The target is Replication protein, from Bacillota, and the sequence shown may be a single domain of it.

Target sequence: MTDEKRLLTDEHPLIVLPSLAQAVGLNEAIILQQIYYWLQIARKNGTNFRDGHHWTYNTVQQWHDQFPFWGKNTVWRGLHSLERRGLIVTGCFNKLGNDRTKWYRIDFEKLQSLIPQPFTQNGVMPFTQFGVMHLPNLGQP

Starting binder: DDDFDPYLFEEAEVAAMVALRTGDKELSKRAIELLREALENAKKTGETEYYDAKLQGMYERLKKLLQ

Predicted structure:
Amino acid sequence: MTDEKRLLTDEHPLIVLPSLAQAVGLNEAIILQQIYYWLQIARKNGTNFRDGHHWTYNTVQQWHDQFPFWGKNTVWRGLHSLERRGLIVTGCFNKLGNDRTKWYRIDFEKLQSLIPQPFTQNGVMPFTQFGVMHLPNLGQP
Amino acid sequence: DDDFDPYLFEEAEVAAMVALRTGDKELSKRAIELLREALENAKKTGETEYYDAKLQGMYERLKKLLQ
């Protein structure tokens, strides 16, 4: 009679794609999928378009708030690892110099060279596609 | 955590990127100060790999812009 159990919060779960984690590392995969989530929102809303791409932006603190189970150094090092590997591109489109917000996008061509279908190219968001699944249908978009 | 300060590195990087994009000389001076602080933090913490060629390249470009 007590087998129905709510999660403690209404937060959206972070999702880990096994093939992505195997290819880029677990921490990197978690961060990359969160970046992808925000990029899809920017694309849907037609926002943050600069230099021919849609971007998302956050401070290190704002990223850390989304991964509270890590320290800020772990979050920053994961972002730096992704950038060194060319999997994300960073930029700055802030008008004010003391604005420490950095802008992020995914280099999908580089990512696709590691994982042929890392995220659907038809615009399906990872949470929608994999939010309730435990065995994704690899090879089917 | 430890003495490594990612906020300093992020602030330095962003300030340098904006200064180089805009040519703002006051921001360039500030960015140079922040880059020096980041280098010192990297040395102090043994995290020298994070003061990388990107940051050093921006530092050199900013110094040249101010000459």
């Amino acid at each position: 009679m007590t087998d129905e159990k709510r999660l403690l919060t209404d937060e959206h779960p972070l999702i880990v794609l096994p093939s992505l984690a195997q290819a880029v590392g677990l921490n990197e995969a978690i961060i990359l999928q969160q970046i992808y989530y925000w990029l899809q929102i920017a694309r849907k809303n037609g926002t943050n378009f600069r230099d021919g791409h849609h971007w998302t932006y956050n401070t290190v603190q704002q990223w850390h708030d989304q991964f509270p189970f890590w320290g800020k150094n772990t979050v920053w090092r994961g972002l730096h690892s992704l950038e060194r590997r060319g999997l994300i591109v960073t930029g700055c489109f802030n008008k004010l110099g003391n604005d420490r917000t950095k802008w992020y996008r995914i280099d999908f061509e580089k990512l696709q060279s590691l994982i042929p279908q890392p995220f659907t190219q038809n615009g399906v968001m990872p949470f929608t596609q994999f939010g309730v699944m435990h065995l994704p249908n690899l090879g089917q978009p | 955590d430890d003495d490594f300060d990612p906020y300093l590195f992020e602030e330095a990087e962003v300030a340098a990127m904006v200064a180089l994009r805009t040519g703002d000389k006051e921001l360039s001076k500030r960015a140079i100060e922040l880059l020096r602080e980041a280098l010192e933090n990297a040395k102090k913490t043994g995290e020298t790999e994070y003061y990388d060629a990107k940051l050093q390249g921006m530092y050199e470009r900013l110094k040249k812009l101010l000459q």

None of these binders was made or assayed, so all structures and effects on binding are computed predictions.

The first trial made two replacements in the binder, Y to D at position 7 and E to S at position 33. Y7, in the first helix, had rested against the target's V60 and K72 and hydrogen-bonded to its Q61, while E33, in the second helix, had no lasting contact with the target. The pair was predicted to improve binding, and the variant became the running best. D7 gave up V60 and Q61 but formed a salt bridge with K72, and the binder's E10 gained contact with the target's W76. Because S33 also stayed clear of the target, the new charge pair is the likelier cause, although the replacements were not tested separately.

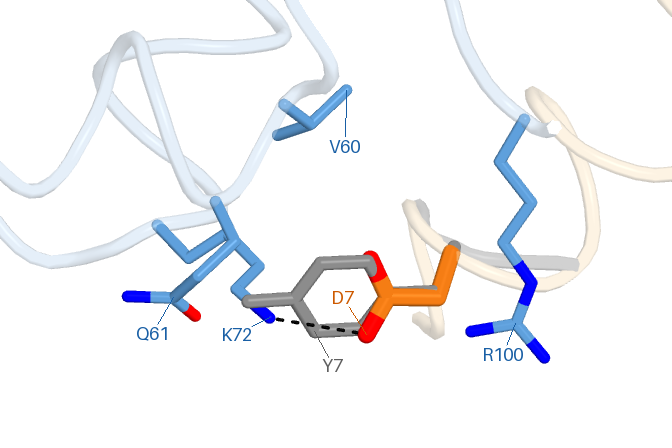
Y to D at position 7 beside the target's V60, Q61, K72 and R100, with the old side chain in gray, the new one in orange and target residues in blue. Dashes in these pictures mark polar contacts in a single prediction; some don't hold up in repeat predictions, and the text doesn't count them.

The second trial combined D to L at position 1, V to T at position 18 and Y to L at position 50. D1 had grazed the target's N73, and V18 its C92 and G97. Y50, in a loop, had lain against the target's W76, R77 and H80, with a hydrogen bond to R77. The variant ranked about level with the running best and was set aside. L1 made no stable contact, T18 only brushed C92, and L50 kept W76 alone. The binder's E10 also shifted, leaving W76 and its salt bridge to the target's K102 for T59 and the backbone of V60. Either the lost contacts mattered little or the gains offset them.

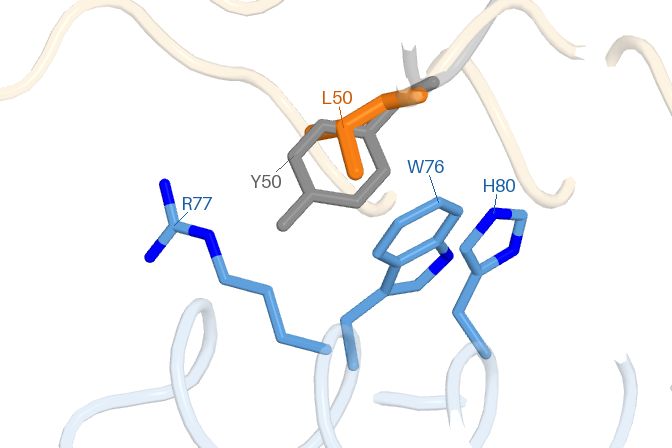
Y to L at position 50, with the target's W76, R77 and H80.

In the third trial the replacement was R to S at position 21, where the first helix had donated hydrogen bonds to the backbone of the target's C92 and N94. This was expected to hurt binding, and R21 stayed. Serine made no lasting contact, probably because it is far too short to span the gap that arginine crossed to reach this target loop.

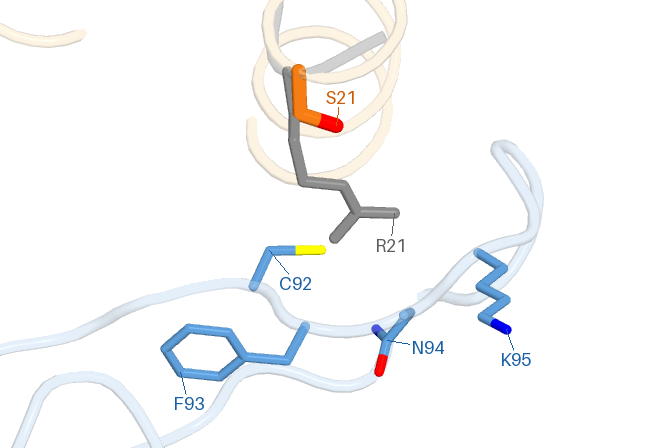
R to S at position 21, with the target's C92, F93, N94 and K95.

The fourth trial paired D to L at position 1 with E to P at position 10. Whereas D1 had merely skimmed the target's N73, E10 had nestled among its V60, W76 and K102, with a hydrogen bond to W76 and a salt bridge to K102. The variant ranked far lower and was discarded. L1 was out of contact, and P10 kept the same neighbors but made neither polar bond. The binder's E13 and V14 lost close contact with K102, and V14 also left the target's R100. Proline is the main suspect, since it removes the charge and can distort a helix, and L1 had already appeared in a variant with no net change.

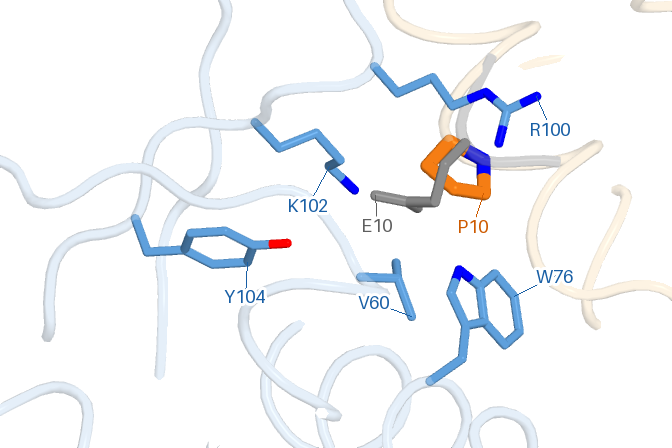
E to P at position 10, with the target's V60, W76, R100, K102 and Y104.

The fifth trial changed K to R at position 54, in the third helix. The lysine had formed a salt bridge with the target's E83 and a hydrogen bond with its T90. The replacement was predicted to impair binding and was not kept. Arginine made the same interactions, so the contacts do not explain the result.

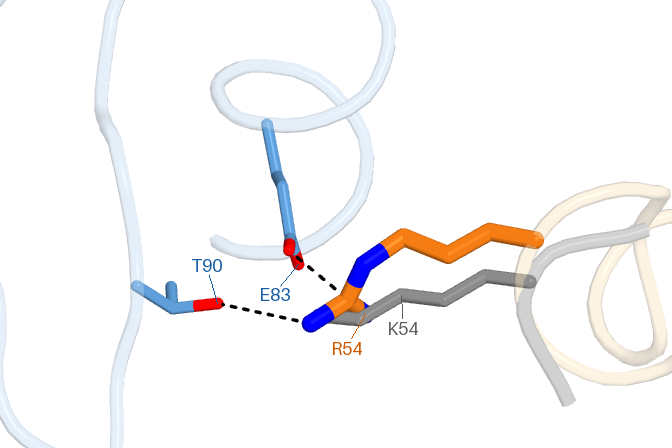
K to R at position 54, with the target's E83 and T90.

The sixth trial brought together D to S at position 1, F to Y at position 9 and E to Y at position 13. D1 had been at the fringe of the target's N73, and F9 had leaned on its W76. E13 had made a salt bridge with the target's K102 while lying near the like charge of its E83. This combination ranked lower and was dropped. S1 had no stable partner, Y9 still met W76, and Y13 touched K102 without the charge pairing. Elsewhere, the binder's R30 reached the target's G97 and N98, but V14 lost K102 and Y50 lost its hydrogen bond to R77. The missing salt bridge is a plausible cause, though the trial did not isolate it.

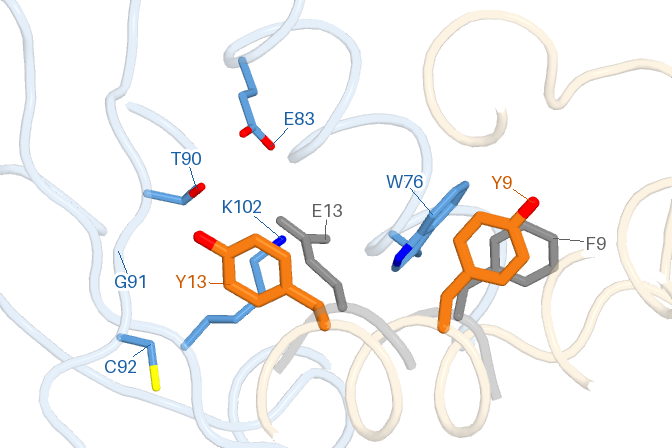
E to Y at position 13 and F to Y at position 9, with the target's W76, E83, T90, G91, C92 and K102.

The seventh trial introduced E to R at position 10, E to M at position 13 and D to E at position 52. Both glutamates had paired with the target's K102, E10 also meeting V60 and W76, while D52, in a loop, had lightly touched the target's H80. The set was expected to hurt binding severely and was rejected. The variant could not be placed reliably on the target, so its contacts were unknown. Removing both acidic partners of K102 and putting a positive charge beside it would plausibly account for this.

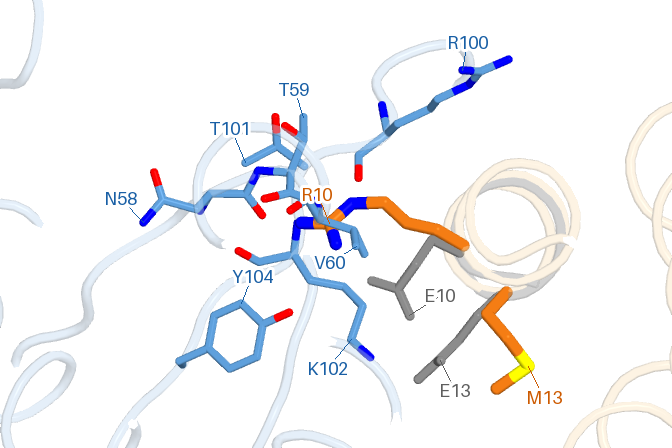
E to R at position 10 and E to M at position 13, overlaid on the earlier design's pose, with the target's V60, R100, K102 and Y104.

The eighth trial tested F to Y at position 4 with E to N at position 10. F4, in the opening loop, had lain against the target's N73 and W76, and E10 had bonded to its W76 and K102. The variant ranked lower, leaving the running best unchanged. Y4 kept W76 and made a backbone hydrogen bond to N73. N10 stayed by the target's V60 and bonded to the backbone of R100, but lost W76 and K102. A shorter, neutral amide apparently could not stand in for the carboxylate, although Y4 may have contributed.

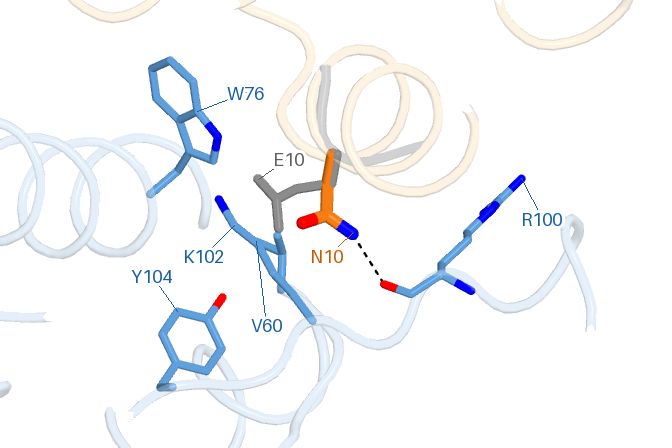
E to N at position 10, with the target's V60, W76, R100, K102 and Y104.

The ninth trial made the single replacement E to K at position 13, where the glutamate had paired with the target's K102 and sat close to its E83. It was predicted to impair binding greatly and was not adopted. No dependable bound arrangement emerged. Although lysine might have suited E83, the result suggests that complementing the positive charge of K102 mattered much more.

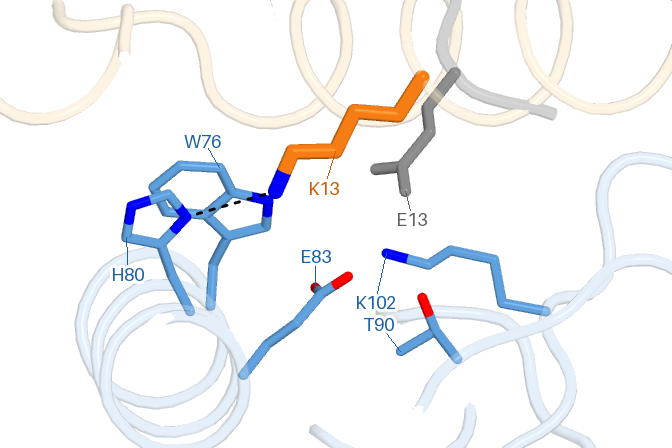
E to K at position 13, with the target's W76, H80, E83, T90 and K102.

The tenth trial replaced Y with A at position 51, a loop site with no persistent target contact. Predicted binding was essentially unchanged, and the tyrosine was retained. A51 brushed the target's H80, while the binder's Y50 moved from the target's W76 and R77 to its R84. As in the second trial, this loop seemed able to alter its contacts at little net cost.

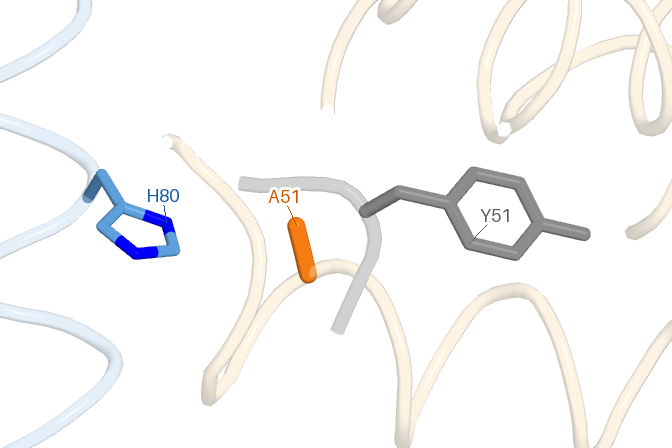
Y to A at position 51, with the target's H80.

The eleventh trial changed V to Y at position 18, in the first helix, where valine had only just reached the target's C92 and G97. The variant ranked higher and became the running best. Y18 lay along the target's C92, N94, K95, L96 and G97 and hydrogen-bonded to the backbone of K95. The binder's V14 and R21 gained contact with the target's T101 and F93, respectively, and E10 gained a hydrogen bond to Y104 while losing some contact with W76. The large ring probably filled space that valine had left open, with its hydroxyl fastening it to the loop.

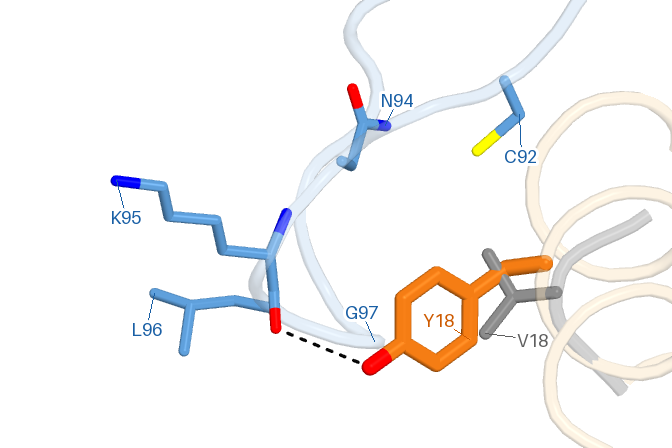
V to Y at position 18, with the target's C92, N94, K95, L96 and G97.

In the twelfth trial, F to L at position 9 altered a first-helix residue that had rested on the target's W76. The ranking hardly moved, and F9 was kept. Leucine met W76 too, suggesting that a nonpolar side chain sufficed here without an aromatic ring.

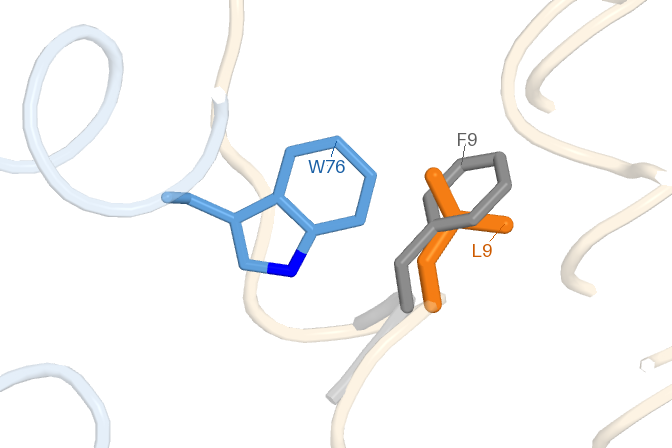
F to L at position 9, with the target's W76.

The thirteenth trial combined V to D at position 14, M to Q at position 17 and Y to I at position 18. V14 had contacted the target's R100, T101 and K102, M17 its G91, C92 and K102, and Y18 the loop from C92 to G97. The variant ranked far lower and was abandoned. Its position on the target was too uncertain for contacts to be assigned. Making two nonpolar residues polar while removing the tyrosine probably disrupted a closely fitted patch, but no single replacement could be blamed.

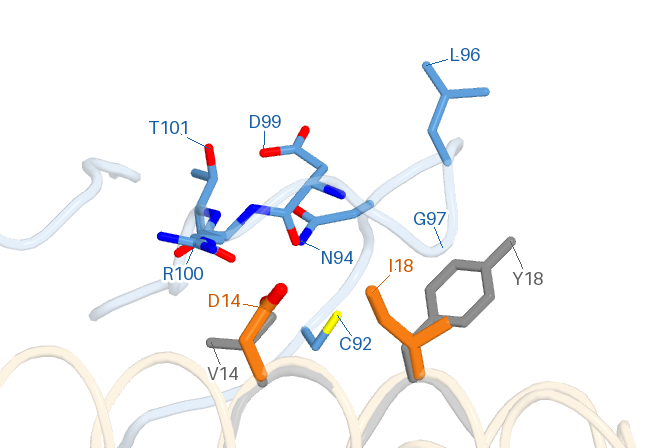
V to D at position 14 and Y to I at position 18, overlaid on the earlier design's pose, with the target's C92, N94, G97, R100 and T101.

The fourteenth trial made the replacements P to V at position 6, E to D at position 13 and L to Q at position 27. P6, early in the first helix, had sat against the target's K72, N73 and W76. E13 had paired with its K102, and L27, in the second helix, had grazed its G97. Together they were expected to help binding, and all were carried into the new running best. Each new residue kept its predecessor's contacts, including the salt bridge at position 13. The binder's R30 gained a hydrogen bond to the backbone of G97, while Y18 lost some contact with the target's K95. These small shifts did not reveal which replacement was responsible.

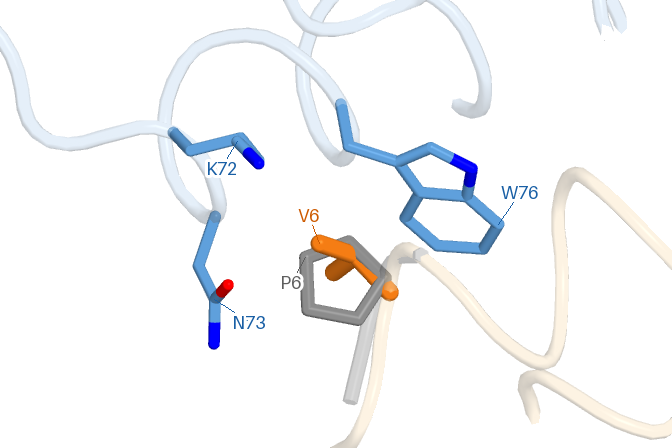
P to V at position 6, with the target's K72, N73 and W76.

The fifteenth trial made only V to P at position 6, where valine had touched the target's K72, N73 and W76. This reversal was predicted to impair binding, so V6 remained. Proline had the same neighbors, but the binder's D2 lost a salt bridge to the target's R77, and E10 lost its hydrogen bond to Y104. The comparison showed that valine itself was favored in this background, perhaps because a less constrained backbone let nearby residues settle against the target.

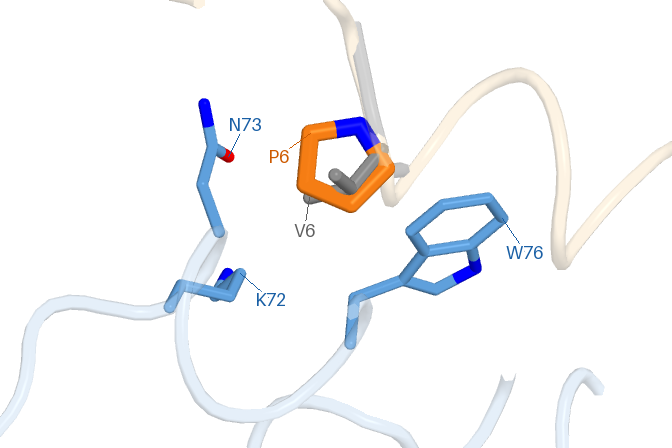
V to P at position 6, with the target's K72, N73 and W76.

The sixteenth trial paired D to E at position 7 with R to Y at position 21. D7 had formed a salt bridge with the target's K72, and R21 had lain against its C92 and F93 while bonding to the backbone of C92 and N94. The variant ranked lower and was not kept. E7 paired with both K72 and the target's R100, and V6 gained its V60, but Y21 only skimmed C92 and E10 lost its bond to the target's Y104. Losing arginine's backbone hydrogen bonds is the likelier cause, consistent with the earlier serine result, though E7 was never tested alone.

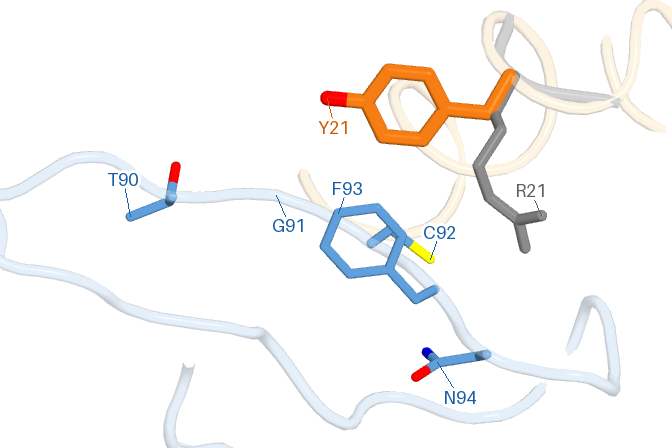
R to Y at position 21, with the target's T90, G91, C92, F93 and N94.

The best design overall came from the fourteenth trial. It carried V6, D7, D13, Y18, Q27 and S33, ranked far higher than the starting binder, and had a confidently predicted interface.

Final binder: DDDFDVDLFEEADVAAMYALRTGDKEQSKRAISLLREALENAKKTGETEYYDAKLQGMYERLKKLLQ

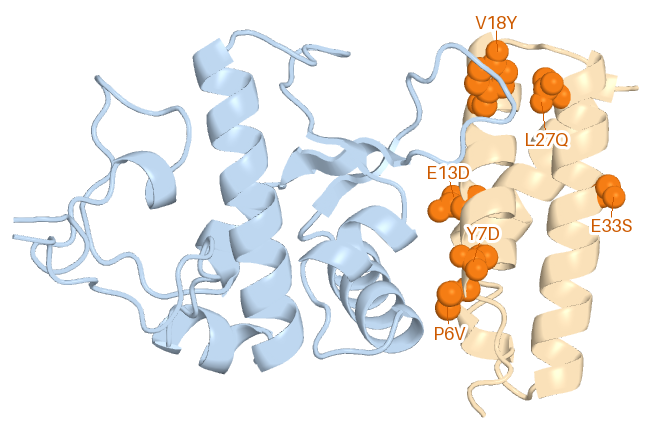
The whole final complex, with the target in pale blue, the binder in pale orange and side chains that differ from the start as orange spheres.

For this target, the predictions favored a first helix that presented acidic side chains to a basic surface. Binder D7 paired with the target's K72, E11 with R100, and both E10 and an acid at position 13 with K102. E10 also hydrogen-bonded to the target's W76 and Y104. Around these charges, the favored binder had valine rather than proline at position 6, phenylalanine or leucine at position 9, and nonpolar V14 and M17, the last two supported only by a combined trial. The target's loop from C92 to G97 was best served by the ring and hydroxyl of tyrosine at position 18 and by the long hydrogen-bonding side chain of arginine at position 21. Lysine was preferred to arginine at position 54, facing the target's E83 and T90, while positions 50 and 51 appeared more tolerant.

The predictions argued against removing or reversing the negative charges beside the target's K102, placing proline at position 10, giving up R21, or stripping the nonpolar and aromatic side chains from positions 14, 17 and 18 together.